The target is a DUF4176 domain-containing protein from Weissella minor.

Target sequence: MELASFNEMKGTIMELEYLPLGSVVKLKGGDAELMIIGRLPIMSNEEQSEALVYDYMACLDPVGVNVEEAYYFNQDDINEVVFEGYASKQEVEFQNKLAQWLVENDGKFQKGRVD

Starting nanobody, numbered sequentially rather than by an antibody scheme: QVQLVETGGGLVQAGGSLRLSCVASGGTFRLIAMGWFRQAPGKERDFVAGINWSDGKTYYQDSVKGRFTISRDNAKNTVYLQMNSLKPEDTAVYYCKAVIQDLDRPGRVLIVWGRGTLVTVSS

All structures here are predicted, and the effect of each replacement is inferred from a model's scoring of the interface, not from measurement.

The first mutant is Asp55Glu + Gly107Asn. In the nanobody, Asp55 of CDR2 lies near the like-charged target Glu50, and Gly107 of CDR3 forms a main-chain hydrogen bond with target Tyr72. Computed binding goes down sharply from the starting design, which remains the running best. No reliable complex is predicted. Glutamate retains the charge conflict and asparagine may crowd the backbone pairing, but their effects cannot be separated.

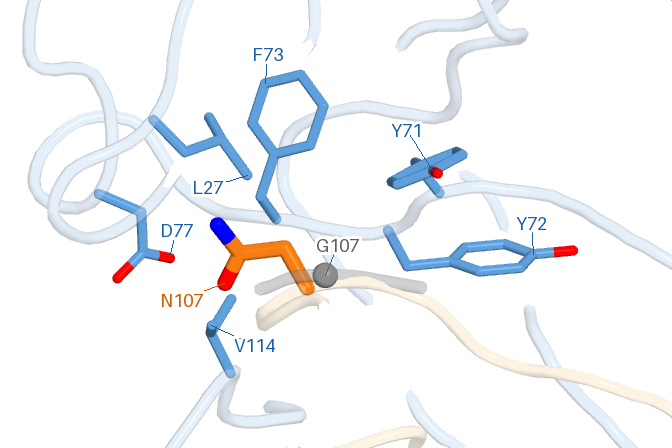
Gly107Asn overlaid on the earlier pose near target Tyr71 and Tyr72, with the old residue gray, the new one orange and the target's residues blue. These views use one predicted model apiece and draw its polar contacts as dashes; only those that persist from model to model count as bonds in the text.

Ala33Tyr + Ser54Thr + Gln101Phe + Ile111Leu spans all three CDRs. Ala33 rests against target Asn45, Ser54 grazes target Glu50, Gln101 hydrogen-bonds to the backbone of target Arg113, and Ile111 meets target Glu68 through packing and a main-chain bond. The mutant is predicted to bind more weakly. Tyr33 still touches Asn45, Thr54 brushes target Gln110, and Leu111 keeps only the main-chain bond. Phe101 trades its hydrogen bond for packing against target Tyr54, Arg113 and Val114, possibly a poor exchange, although any of the four could be responsible.

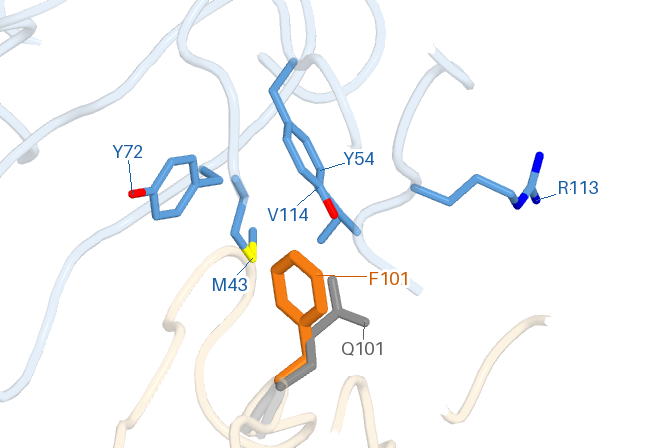
Gln101Phe with target Tyr54, Arg113 and Val114.

Lys57Thr alters a CDR2 residue that has no persistent contact with the target. The replacement is predicted to be harmless but brings no gain. Thr57 only skims target Ser49, so the position seems to contribute little in this pose.

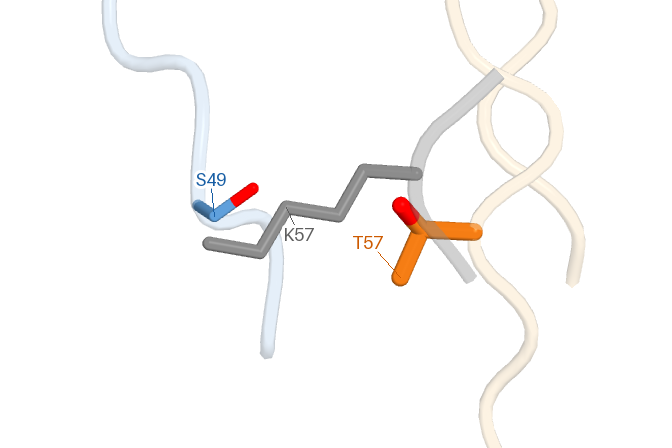
Lys57Thr beside target Ser49.

Ile111Tyr changes the CDR3 residue that lies against target Glu68 and pairs with its backbone. Computed binding stays about level, and the starting design is retained. Tyr111 preserves both interactions, while the binder's Arg108 loses its packing against target Glu69. A main-chain bond can be made by many residue types, which may explain the tolerance.

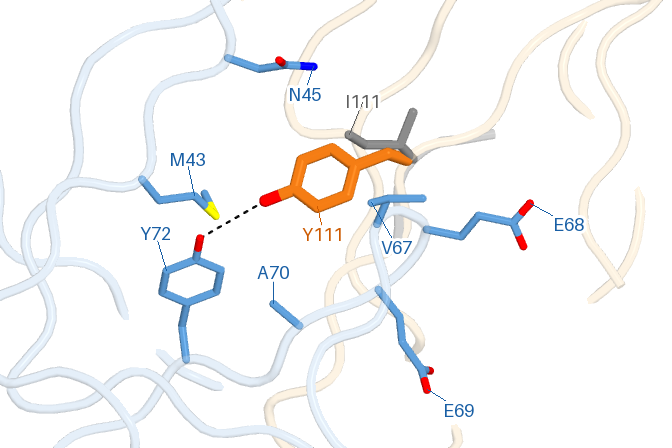
Ile111Tyr with target Asn45, Glu68 and Glu69.

In Tyr59Thr + Gln101Pro + Leu103Phe + Ile111Asn, the original Tyr59 covers target Gln48 and Ser49 and hydrogen-bonds to the backbone of target Glu50. Gln101 and Ile111 bond to the backbones of target Arg113 and Glu68, and Leu103 grazes target Asp115. The combination is computed to be highly unfavorable, with no dependable binding geometry. Proline cannot donate a hydrogen bond and may distort CDR3, one of several possible causes.

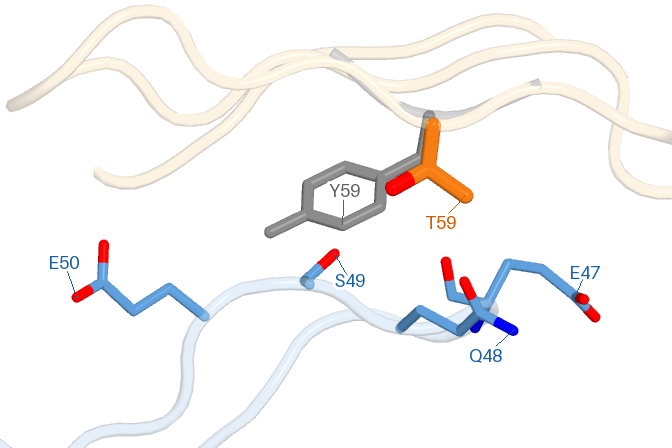
Tyr59Thr overlaid on the earlier pose, with target Gln48, Ser49 and Glu50.

Asn52Leu + Asp55Gly + Tyr59Asn + Val109Tyr replaces three CDR2 residues around target Glu50, along with Val109, which nestles against target Met43 and Tyr72 and pairs with the backbone of target Ala70. This mutant is far inferior by the score, and its placement is uncertain. Tyrosine may be too large for the valine's site, though the CDR2 changes could matter as much.

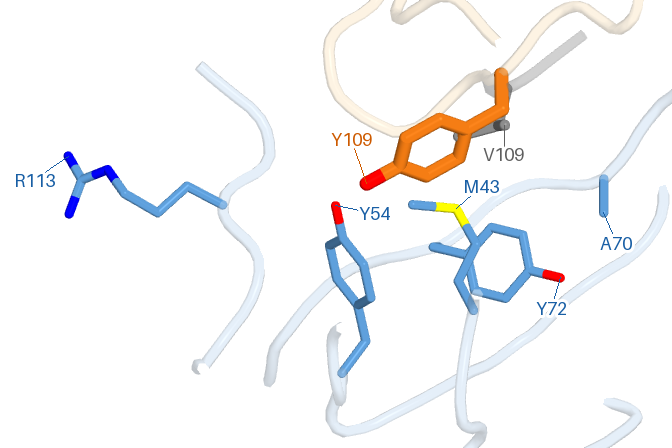
Val109Tyr overlaid on the earlier pose, with target Met43, Ala70 and Tyr72.

Tyr59Lys exchanges the CDR2 ring that contacts target Gln48, Ser49 and Glu50. Computed binding goes up, and the mutant becomes the running best. Lys59 hydrogen-bonds to the backbone of target Glu46 and still lies against Ser49. The binder's Ala33 now contacts target Glu47 and Gln48, and its Ile51 gains a main-chain bond with Glu47. A flexible, positive side chain probably suits this acidic loop and lets it settle against the nanobody.

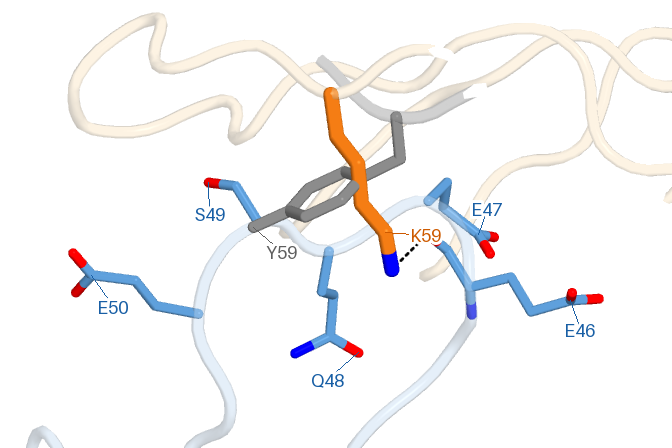
Tyr59Lys with the target loop from Glu46 to Glu50.

Gly50Gln + Gly107Tyr replaces two glycines, one in CDR2 that lightly touches target Glu47 and one in CDR3 that pairs with target Tyr72. The mutant is predicted to bind much more weakly than the running best and has no well-defined pose. Either site may lack room for a large side chain.

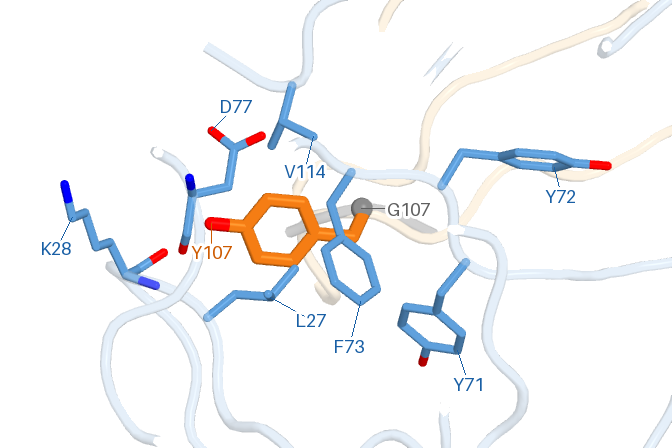
Gly107Tyr overlaid on the earlier pose, with target Leu27, Tyr71 and Tyr72.

The next mutant is Ala33Ser + Ser54Asp + Val99Thr + Ile111Tyr. Ala33 touches target Glu47 and Gln48, Ser54 has no lasting contact, Val99 sits against target Asn45 and Glu47, and Ile111 pairs with the backbone of target Glu68. The set is computed to be favorable and becomes the running best. Ser33 and Thr99 both hydrogen-bond to Glu47, Asp54 forms a salt bridge with target Arg113, and Tyr111 moves against Asn45. The two hydroxyls plausibly give the Glu47 carboxylate polar partners with little added bulk, although no single replacement is isolated.

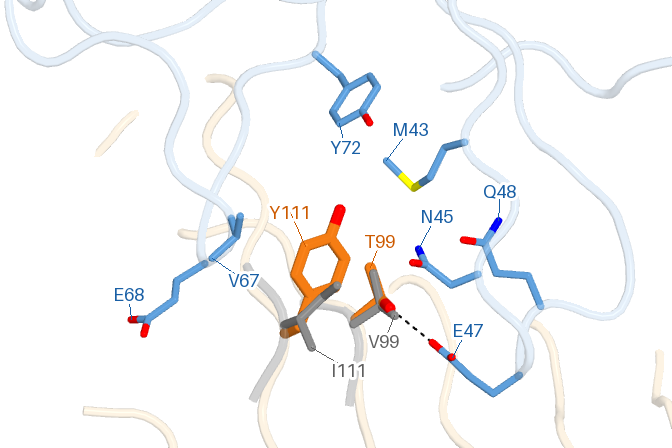
Val99Thr and Ile111Tyr with target Asn45, Glu47 and Glu68.

Gly107Val changes only the residue whose backbone pairs with target Tyr72. It is predicted to be very harmful, leaving no credible complex. As with the earlier mutants carrying asparagine or tyrosine here, the site may have no space for a side chain, or the loop may need a backbone shape that glycine adopts most easily.

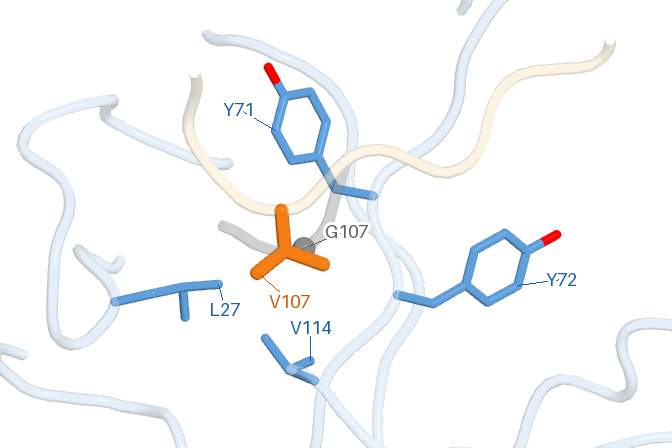
Gly107Val overlaid on the earlier pose, with target Leu27, Tyr71 and Tyr72.

Asp54Ser + Tyr111Asn replaces the salt-bridge partner of target Arg113 and the ring lying against target Asn45. Computed binding is essentially unchanged, and the running best keeps Asp54 and Tyr111. Both new residues make only glancing contacts, while the binder's Thr99 gains a hydrogen bond to Asn45. The salt bridge and ring appear dispensable, which points to Ser33, Thr99 or both as the likelier source of the preceding gain.

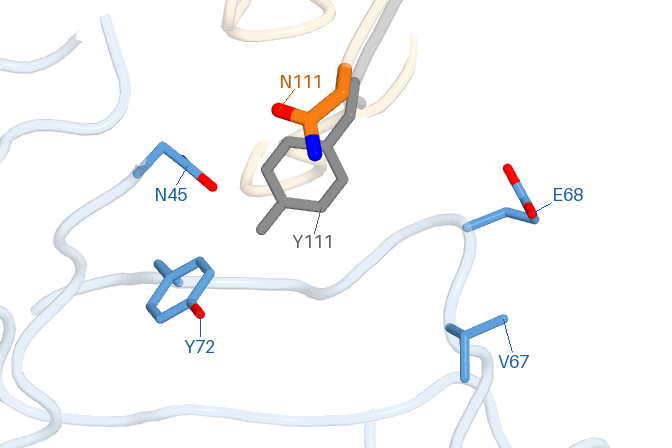
Tyr111Asn with target Asn45 and Glu68.

Ser33Lys alters the CDR1 residue that hydrogen-bonds to target Glu47 and touches target Gln48. Computed binding drops steeply. Lys33 still touches Glu47 but bonds to target Asn45 instead, and the binder's Ile51 and Asn52 lose hydrogen bonds to the backbone of target Glu47 and Ser49. Despite its complementary charge, the long side chain seems to displace the loop.

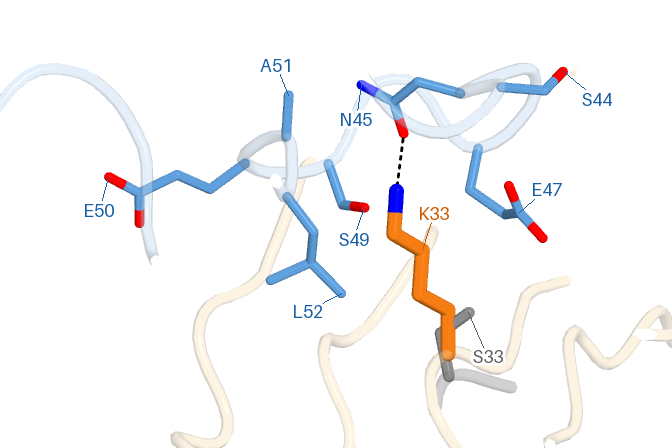
Ser33Lys with target Asn45, Glu47 and Ser49.

Arg108Leu replaces a CDR3 residue that forms a salt bridge with target Glu69 and leans on target Tyr71. The mutant is equivalent by the score and is not carried forward. Leu108 lies against both residues, suggesting that nonpolar contact can stand in for the charge pair.

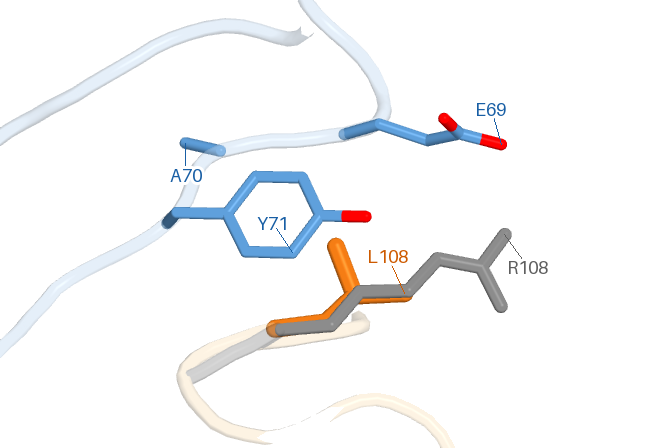
Arg108Leu with target Glu69 and Tyr71.

Gly50Lys + Lys57His + Lys59Thr + Arg108Phe follows. Gly50 grazes target Glu47, Lys57 now bonds to target Ser49 and forms a salt bridge with target Glu50, Lys59 bonds to the backbone of target Glu46, and Arg108 contacts target Glu69 and Tyr71. The mutant is predicted to bind far more weakly and cannot be placed reliably. Crowding at binder position 50 and loss of the two lysines facing the acidic loop are both plausible causes.

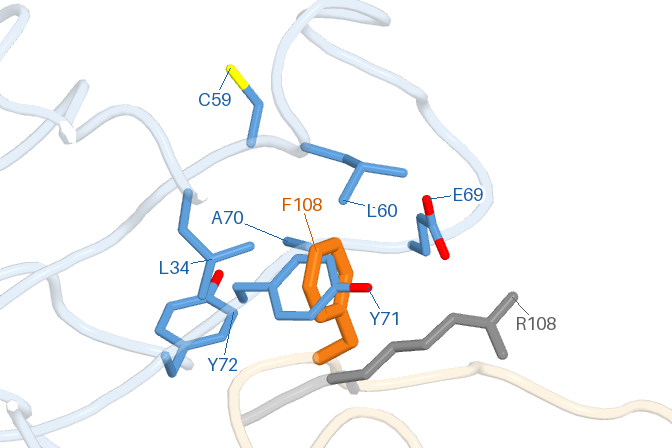
Arg108Phe overlaid on the earlier pose, with target Glu69 and Tyr71.

Gly50Pro changes just the glycine at the edge of target Glu47. It is computed to be strongly unfavorable. Pro50 presses against Glu47, and the binder's Ser33 loses its hydrogen bond to that residue and its packing with target Glu47 and Gln48. Glycine probably leaves the space that the target loop needs, though proline may also strain the binder's backbone.

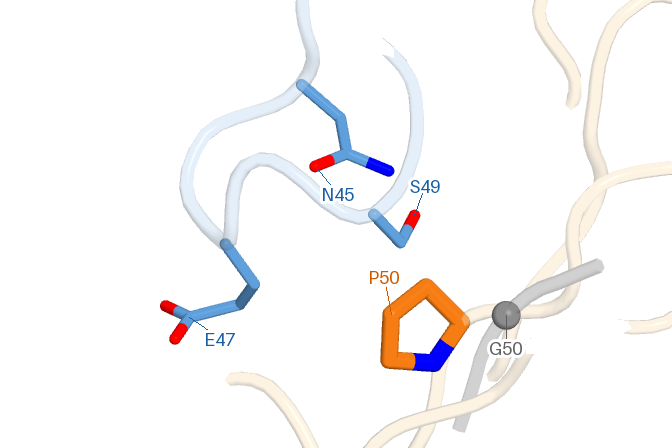
Gly50Pro with target Asn45, Glu47 and Ser49.

Asp55Ser + Leu110Tyr replaces the aspartate near target Glu50 and the CDR3 leucine resting on target Glu69. The mutant is predicted to bind more tightly and becomes the running best. Ser55 makes no regular contact, Tyr110 stays against Glu69, and the binder's Asn52 gains a hydrogen bond to the backbone of Glu50. Relief of charge repulsion is a likely reason, but the larger ring may also contribute.

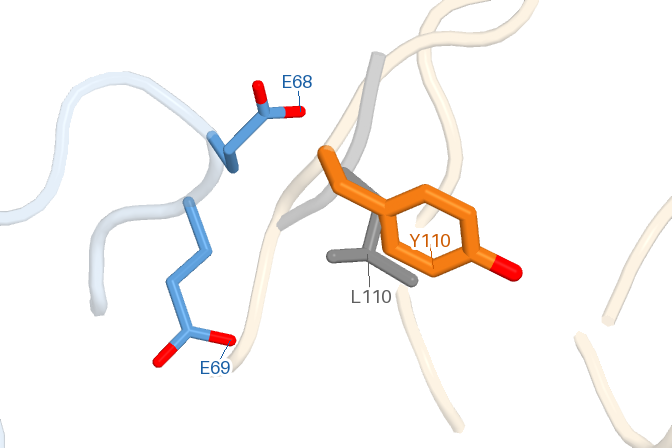
Leu110Tyr with target Glu68 and Glu69.

Ser33Arg again replaces the hydroxyl that bonds to target Glu47. The mutant is markedly inferior by the score. Arg33 only brushes target Met43, Glu50 and Leu52, and the main-chain bond between binder Ile51 and target Glu47 disappears. As with lysine, the side chain appears too long for the site.

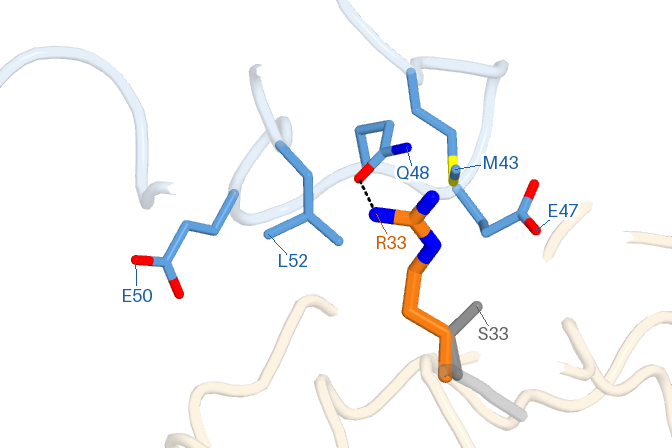
Ser33Arg with target Met43, Glu47, Glu50 and Leu52.

Leu103Arg alters a CDR3 residue in marginal contact with target Asp115. The predicted effect is neutral, and leucine is retained. Arg103 is equally peripheral and forms no salt bridge, so the opposite charge apparently adds little.

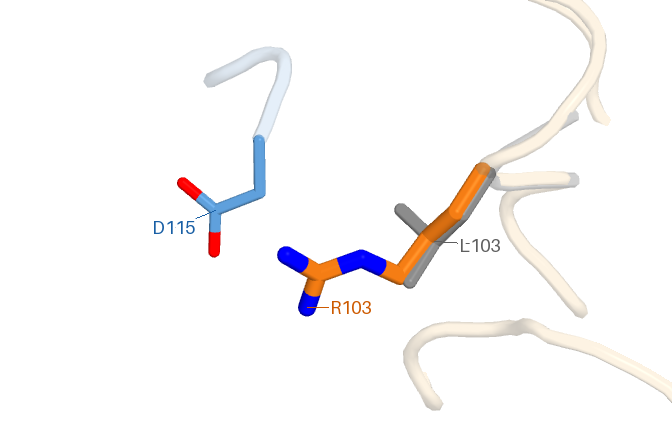
Leu103Arg beside target Asp115.

In Gly50Asp + Asp54Asn + Arg108Lys + Tyr110Arg, the original Gly50 skims target Glu47, Asp54 pairs with target Arg113, and Arg108 and Tyr110 both contact target Glu69. Computed binding goes down a long way. Lys108 and Arg110 preserve the contacts at their positions, while Asn54 loses the salt bridge. Asp50 meets target Gln48 and Ser49, and the binder's Ser33 no longer bonds to Glu47. Because positions 54 and 108 tolerated earlier changes, added bulk and negative charge beside Glu47 is the leading suspect, though it is not isolated.

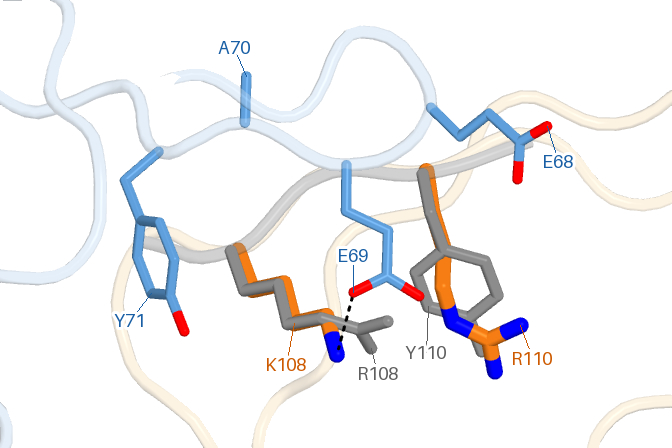
Arg108Lys and Tyr110Arg with target Glu68, Glu69 and Tyr71.

The best design overall carries Ala33Ser + Ser54Asp + Asp55Ser + Tyr59Lys + Val99Thr + Leu110Tyr + Ile111Tyr. It is predicted to bind much more tightly than the starting nanobody, with a confidently modelled interface.

Final sequence: QVQLVETGGGLVQAGGSLRLSCVASGGTFRLISMGWFRQAPGKERDFVAGINWDSGKTKYQDSVKGRFTISRDNAKNTVYLQMNSLKPEDTAVYYCKATIQDLDRPGRVYYVWGRGTLVTVSS

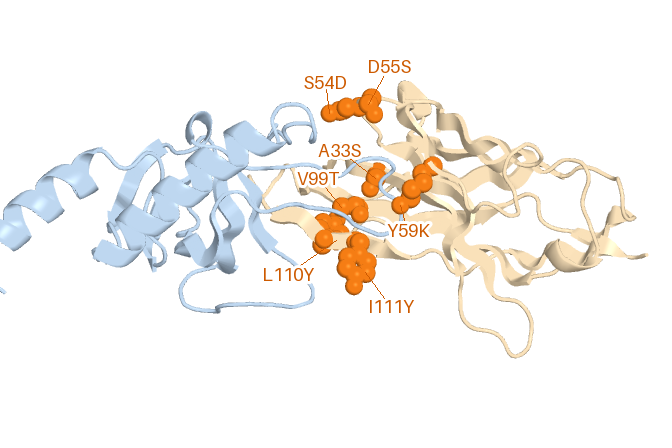
The final complex, with the target pale blue, the binder pale orange and the side chains that differ from the start as orange spheres.

The predictions favor a binder that cradles the target's acidic loop from Glu46 to Glu50 while pairing with the backbone of target Ala70 and Tyr72. At the loop, they favor small hydroxyl residues at binder positions 33 and 99 to bond with target Glu47, glycine at 50 to leave room, lysine at 59, and probably an uncharged residue at 55. The binder's Phe37, Phe47, Ile51, Asn52, Lys57 and Lys97 complete this surface in the model.

In CDR3, the backbone pairing comes from Gly107 and Val109, with the valine's small nonpolar side chain against target Met43 and Tyr72. Binder Pro106 contacts target Leu27, Gly29 and Gly30, and binder Arg30 and Gln101 engage target Arg113 and Asp115. Binder positions 54, 103, 108 and 111 appear more permissive. The changes to avoid are long side chains at 33, even positively charged ones, and replacement of the glycines at 50 and 107.